# Fitting a helical minibinder to the immunoglobulin fold of oig-4

The target was oig-4, an immunoglobulin domain-containing protein from a protostome, and the binder was a helical miniprotein of 87 residues.

Target sequence: MSFRLWGRCIFFFCFLLEAIDSRGGRRGGKGKGKSNLQFAQVAEFSLVQTVLSDNRSAQIITGSHFSQTYRLGYKLLIICKARGDPRPTIKWYKEGAEIQPKASIHYYEKPIENDTIWSKLEVDPATMGDQGVYACVANNPHGVMAKNFKAEYTY

Starting binder: SRREKLMLLVRIHARLVLRALREAGLEEEARRFQALADRIENEDLSLEEMREALDEMIAFNAKAPKDTKEGQKARFAQPVVIEALKQ

Predicted complex (target, then binder):
């Protein structure tokens, strides 16, 4: 990987962050705040993962929508599907840390073909404390990719 | 190289943690983290040094509020850095 490519990626990343942060008006309005936060996070992760990836790198090819609304007492379900050579592993995080075990949390995996893995995080029953930012991280020897989700409850 | 790519991830993560601390008004924490952030930015760290830096970044990131813009960005970035350095 050449030094010039890395320099250009870092420069573009910094420029994109500055443009997002310099937007006028209110930050954190529910609808508008969610859209801006999601965009900034995708741009940052896309730049970083582009620098690391090659044709065989772990890539998340499908996953649940970023916004995950759940009803209290019902299930929260989040899905990631990743492809890579060799087949990636998937690990689940909440708020930047590995998810602590508890009785309501279940993990499901299904290998598909030689190169793909499907993974589901299930929280059942889901409570107020299950709100927050979740991530699945796909990892193989050639790269790593994450997809983030924001879970919010409704009554 | 792989180490150069990992170093880039670590630098980005450190910048996000520093921003998160400053956005939260945690100036003492930001000042204590600044020396590590400067080292990460200006030196080439070994894999072991990167892992030690990651442990520090995780600890400092945990001090930032979870619901701020920069605190969330730093928390979004952290899992991929953790998994990348385990390889």
């Amino acid at each position: 990987m050449s030094f010039r490519l890395w320099g250009r990626c870092i420069f573009f990343f910094c420029f994109l962050l500055e443009a997002i942060d310099s937007r006028g008006g209110r930050r954190g309005g529910k609808g508008k705040g969610k859209s801006n936060l999601q965009f900034a996070q995708v741009a940052e992760f896309s730049l970083v993962q582009t620098v690391l990836s090659d044709n065989r790198s772990a890539q998340i090819i499908t996953g649940s929508h970023f916004s995950q609304t759940y009803r209290l007492g019902y299930k929260l379900l989040i899905i990631c599907k990743a492809r890579g050579d060799p087949r990636p592993t998937i690990k689940w995080y909440k708020e930047g840390a590995e998810i602590q075990p508890k009785a309501s949390i279940h993990y499901y995996e299904k290998p598909i073909e030689n190169d793909t893995i499907w993974s589901k995080l299930e929280v059942d029953p889901a409570t107020m404390g299950d709100q927050g930012v979740y991530a699945c991280v796909a990892n193989n020897p050639h790269g790593v990719m994450a997809k983030n989700f924001k879970a919010e409850y409704t009554y | 190289s792989r180490r150069e790519k990992l170093m880039l991830l670590v630098r980005i993560h450190a910048r996000l943690v520093l921003r998160a601390l400053r956005e939260a008004g945690l100036e003492e924490e930001a000042r204590r983290f600044q020396a590590l952030a400067d080292r990460i930015e200006n030196e080439d760290l070994s894999l072991e040094e990167m892992r030690e830096a990651l442990d520090e970044m995780i600890a400092f990131n945990a001090k930032a509020p979870k619901d701020t813009k920069e605190g969330q960005k730093a928390r979004f970035a952290q899992p991929v850095v953790i998994e990348a350095l385990k390889q």

The site was a largely strand-built surface, with target F45, Y93, V133, A135, V137 and V144 offering hydrophobic contact and K91, E95 and E98 supplying charge. The binder's fourth helix lay across it, while the first helix met residues near the target's N-terminus and around V51.

Every structure and outcome here came from computational prediction, and none was tested by experiment. Each mutant carried several swaps in the binder and was compared with the incumbent, the best design up to that point.

## 1. K5M/E70N/Q87V

K5M/E70N/Q87V was predicted to bind far worse than the starting design, and no reliable pose emerged. Binder K5 had rested against target V51 and L52, while E70 had no consistent partner. Binder Q87 had hydrogen-bonded to target N139 and the backbone of N140. A valine side chain cannot make such bonds, which may have contributed, though the loss could not be assigned to one swap.

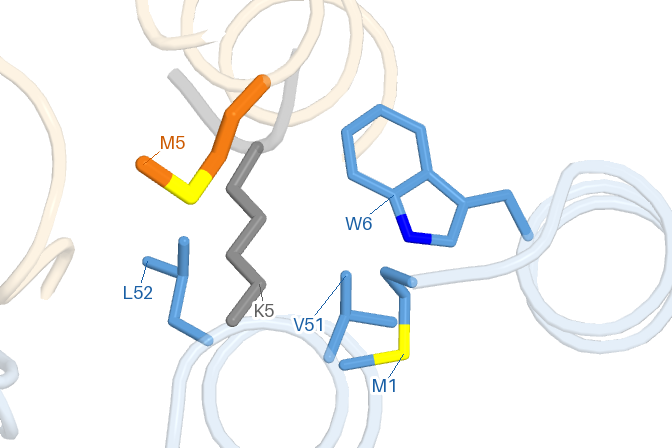
K5M near target W6, V51 and L52, with the mutant laid onto the earlier pose, the old side chain gray, the new one orange and target residues blue. Here and below, any dashes link polar atoms that lie close in one sampled model; the text goes by what most predictions agree on, which may be fewer bonds.

## 2. L16F/F76W/K86H

The swaps L16F/F76W/K86H were expected to hurt badly, leaving the binder's placement uncertain. Binder F76 had sat among target L37, F45, F66, V133 and N148, where tryptophan may have been too bulky. Binder K86 had formed a salt bridge with target E98, which a mostly neutral histidine would struggle to keep. Binder L16 had only grazed target E44.

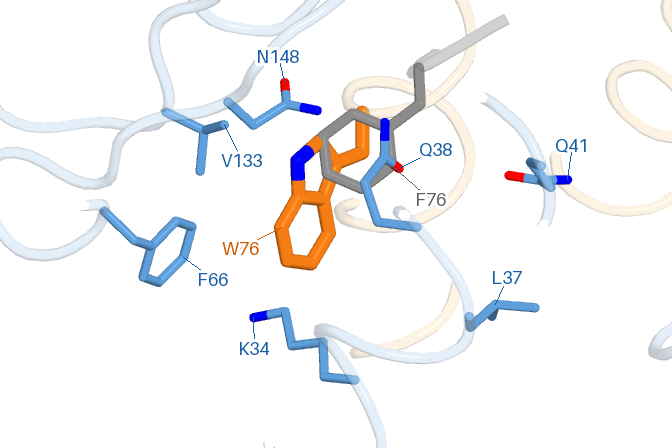
F76W among target L37, F66, V133 and N148.

## 3. K5L/R75E

K5L/R75E was a poorer predicted binder, again without a trustworthy pose. Binder R75 had lain against target E95, so a glutamate there plausibly brought like charges together. Leucine at binder position 5 might seem suited to target V51 and L52, but any effect of its own was hidden by the accompanying charge reversal.

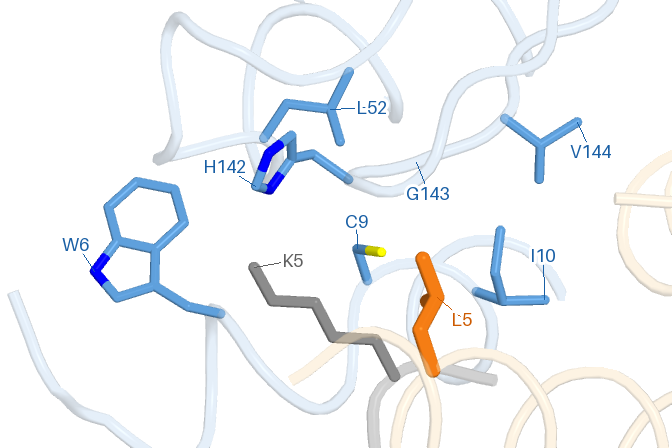
K5L near target W6, I10, L52 and V144.

## 4. L8E/R32E

L8E/R32E was predicted to bind better and became the incumbent. Binder L8 had touched target W6, I10 and V51, whereas E8 had no lasting contact, and position 32 in the second helix had none before or after. The pose shifted. Binder Q72 reached target V133, Q78 settled against G96 and R2 met L52, while binder L9 left V48 and L52 and E83 lost its backbone hydrogen bond to N139.

Neither glutamate found a partner, so direct contacts did not explain the gain. Giving up a hydrophobic patch on the first helix may have let the fourth seat differently.

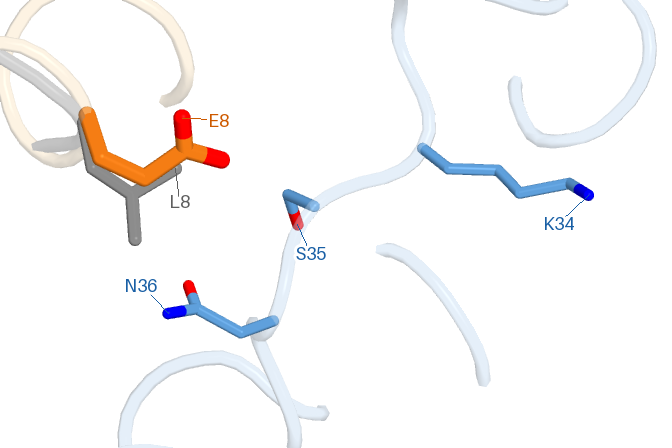
L8E near target K34, S35 and N36, with the old binder laid onto the new pose.

## 5. K5T/L9R/E41Q

With K5T/L9R/E41Q, predicted binding was much worse and the complex could not be modelled with confidence. Binder K5 had been leaning on target F11 and V51, and threonine is shorter and less suited to a helix. L9R put a charge where the binder had brushed target T50, close to a hydrophobic stretch. Binder E41 had no regular contact, making the first-helix swaps the likelier causes.

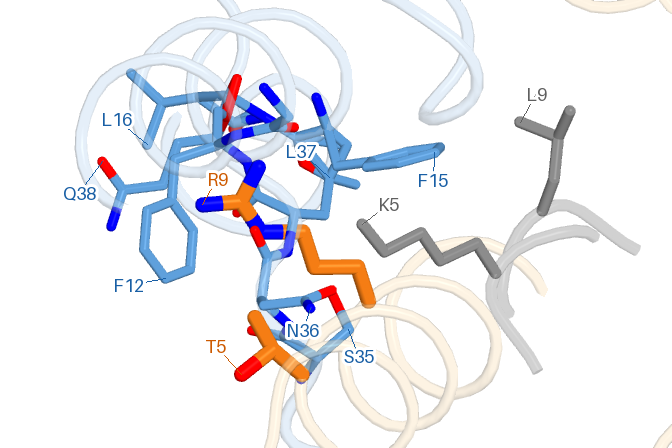
L9R and K5T near target F11, F12, F15 and L37, with the mutant laid onto the earlier pose.

## 6. K5Y/R19D/F76T

K5Y/R19D/F76T was also a far poorer predicted binder, with no dependable arrangement of the chains. Binder F76 had contacted target F45, F66, V133 and N148, and a small, polar threonine would probably cover that surface poorly. K5Y set a rigid ring where a flexible chain had met target F11 and V51. R19D reversed a charge lying loosely beside target E18 and S22. Any of these could have mattered.

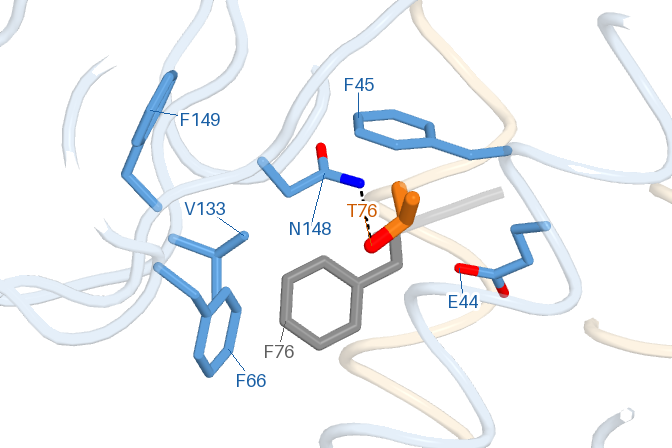
F76T beside target F45, F66, V133 and N148.

## 7. D67G/P79A

D67G/P79A was expected to help greatly, and it replaced the incumbent. Binder position 67, in the loop before the fourth helix, made no persistent contact as either residue. Binder P79 had touched target Y93, G96 and A135, and alanine kept only Y93. As the pose moved, binder F76 traded target F66 and V133 for A135, A146 and K147, and binder R2 left L52.

Proline lacks the backbone amide hydrogen that a helix needs, so alanine may have allowed a more regular helix that lay better against the strands. Glycine could also have eased the loop leading into it. The two effects were not separated.

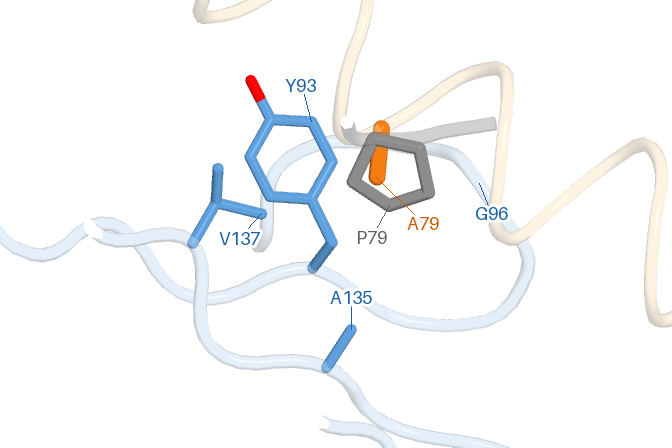
P79A facing target Y93, G96, A135 and V137.

## 8. A35S/F76L

A35S/F76L left predicted binding about the same, and the incumbent stayed. Binder F76 had spread across target V42, F45, A135, A146, K147 and N148. In a shifted pose, leucine retained only A146 and N148, while binder L9 picked up target F12. Binder position 35 had no stable contact in either form. The aromatic ring therefore seemed dispensable, at least when another sizeable hydrophobic side chain stood in.

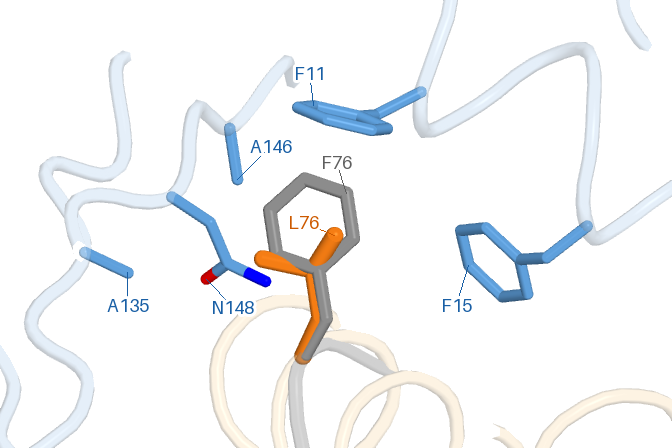
F76L near target A135, A146 and N148, with the old binder laid onto the new pose.

## 9. R3E/L9M/F76L

For R3E/L9M/F76L, the prediction was essentially unchanged, so these swaps were not kept. The pose moved, and binder L76 lay against target S46, L47, A146 and N148. Binder M9 made firm contact with target V144, which leucine had only skimmed, and R75 gained target G96. Binder position 3 stayed unengaged. The new contacts apparently did no more than offset those the phenylalanine had made.

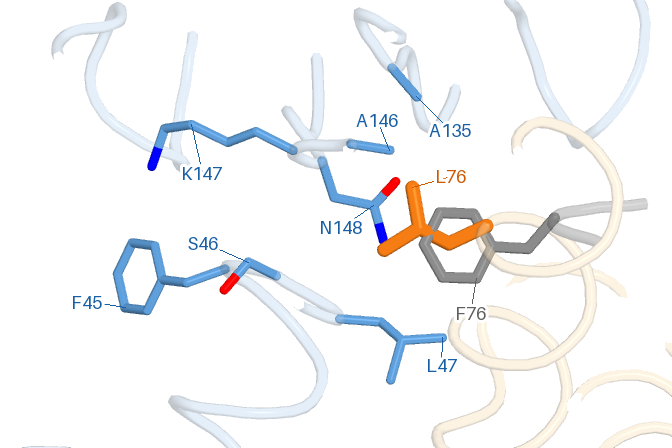
F76L among target S46, L47, A146 and N148.

## 10. Q72K/A84N

Q72K/A84N was predicted to bind much worse, and no convincing pose was found. Binder Q72 had rested on target V133, where lysine would bring a full charge against a hydrophobic side chain. Binder A84 had been just within reach of target N139 and V144. Asparagine is larger and a weaker helix former, so it may have crowded that spot or loosened the end of the helix.

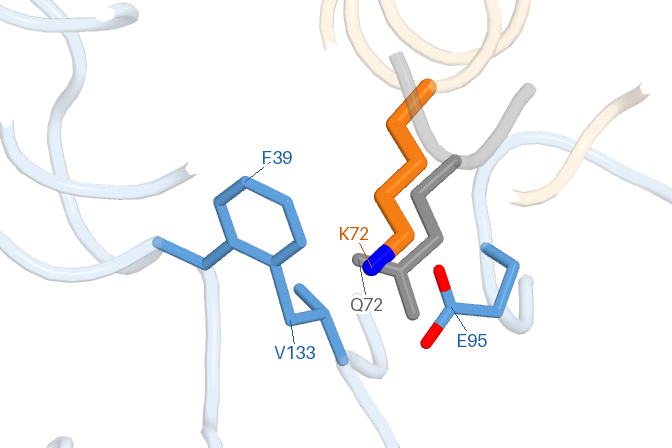
Q72K near target F39, E95 and V133.

## 11. L9M/R19E/F76L

L9M/R19E/F76L was a better predicted binder and took over as incumbent. Binder M9 met target Q49, and L76 nestled against F45, S46 and A146. Binder R19 had formed a salt bridge with target E44, whereas E19 had no fixed partner. In the shifted pose, binder Q72 gained target V42 and a hydrogen bond to E95, and binder V80 reached L47.

This mutant differed from the ninth only in carrying R19E instead of R3E, which pointed to that exchange as the source of the difference. Releasing the salt bridge may have freed the binder to improve its fourth-helix contacts, although R19E was never tried alone.

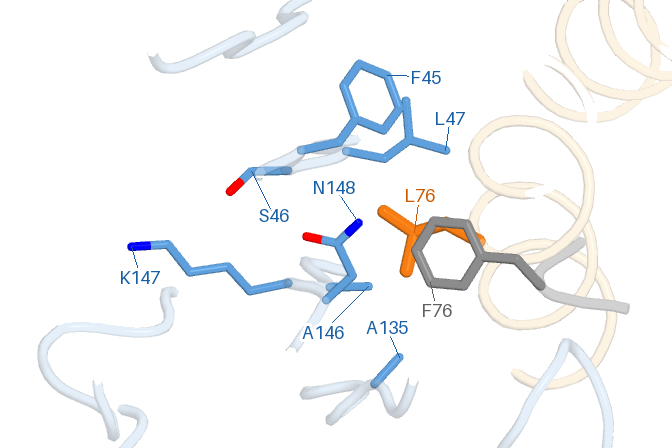
F76L against target F45, S46, L47 and A146.

## 12. K5N/Q78N/I82L

Though chemically modest, K5N/Q78N/I82L was expected to hurt severely. Binder N78 still touched target G96 but lacked the glutamine's hydrogen bond to its backbone, probably for want of reach. Binder L82 only skirted target Y93 and E98, where isoleucine had sat firmly on Y93. Binder position 5 moved from target Q49 and V51 to L52.

The pose slipped as well. Binder L76 exchanged target S46 for N148, M9 lost Q49 and V80 lost L47. Side-chain length and branching seemed to matter even where chemical class was preserved.

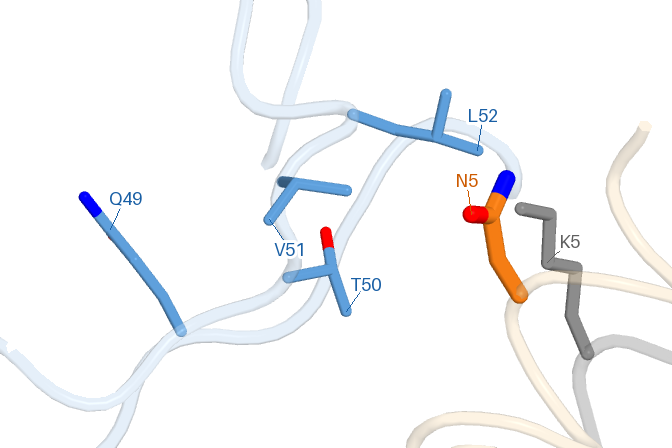
K5N beside target Q49, T50, V51 and L52.

## 13. I12V/E83Q

I12V/E83Q was predicted to bind far worse. Binder I12 had contacted target F15, but in the altered pose the shorter valine merely brushed F39. Binder Q83 kept the glutamate's contacts with target K91, Y93 and V137, including the hydrogen bond to Y93, and added a backbone hydrogen bond to N139.

Neutralizing position 83 removed a repulsion from target E98, but also any attraction to K91. With its contacts so well preserved, the lost packing at binder position 12 was the more visible change.

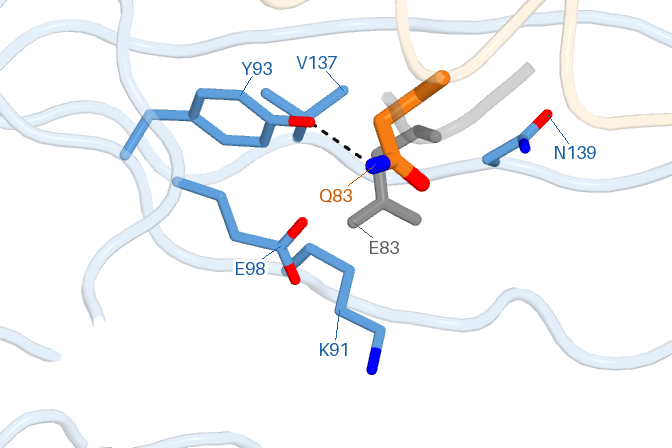
E83Q among target K91, Y93, E98, V137 and N139.

## 14. E8K/I12L

E8K/I12L made no appreciable difference to predicted binding and was not adopted. Binder position 8 remained at the fringe, near target Q49, with either charge. Binder L12 found target L47 in place of F15, and L76 added K147. Leucine is as large as isoleucine, which may explain why it could still reach a hydrophobic partner. The result also suggested that the negative charge of binder E8 was not essential.

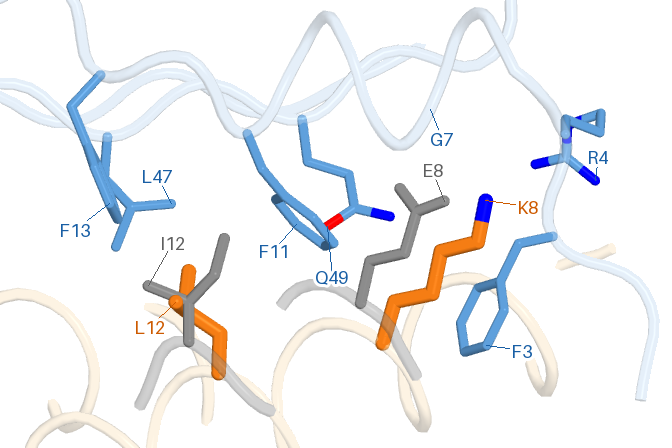
E8K and I12L near target F11, F13, L47 and Q49.

## 15. I12V/T68V

I12V/T68V was a much poorer predicted binder. Binder V12 lost target F15 and only grazed A40 and V42, while loop position 68 lost its faint contact with V42. The pose shifted, and although binder L76 gained target N148, Q72 lost both V42 and its hydrogen bond to E95, and K73 left F45.

Both mutants containing I12V had now fared badly, whereas leucine had been tolerated. Valine was plausibly too short for this position, though it always came with another swap.

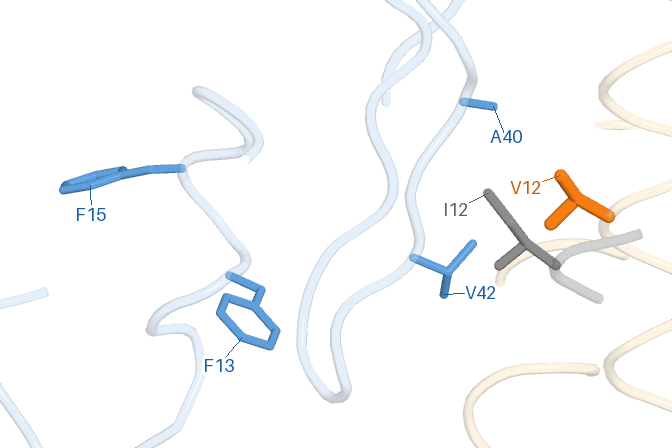
I12V near target F13, F15, A40 and V42.

## What the predictions favored

The best design overall was the eleventh mutant, which carried L8E/L9M/R19E/R32E/D67G/F76L/P79A relative to the start. It was predicted to bind far better than the starting design, and its interface was modelled with confidence.

Final binder: SRREKLMEMVRIHARLVLEALREAGLEEEAREFQALADRIENEDLSLEEMREALDEMIAFNAKAPKGTKEGQKARLAQAVVIEALKQ

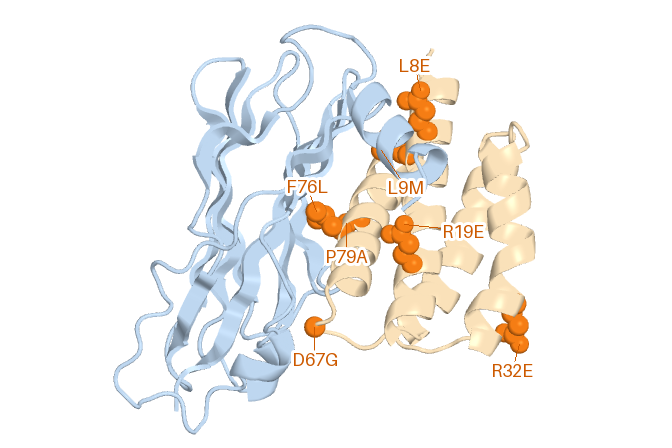
The final complex, with the target pale blue, the binder pale orange and side chains that differ from the start shown as orange spheres.

The predictions favored a proline-free fourth helix lying along the target's strands. Its hydrophobic face used leucine at binder position 76, where phenylalanine also served, against target F45, S46 and A146. Binder V80 met target L47 and V144, and A79 and I82 met Y93. Polar side chains of sufficient reach completed the fit: binder Q72 bonded to target E95, Q78 to the G96 backbone, E83 to Y93 beside K91, and K86 to E98. Binder K66 and R75 lay against the acidic target E95.

On the first helix, the models favored isoleucine or leucine at position 12 and lysine at position 5, next to target Q49 and V51. Every mutant replacing that lysine fared worse, though none changed it alone. The leucine contacts at binder position 8 and the salt bridge from position 19 appeared expendable.

Since swaps always came in groups, the cautions remained inferences. The predictions argued against shortening binder residues 12 or 78, placing tryptophan or threonine at 76, adding charge at 72, or setting an acid at 75 opposite target E95.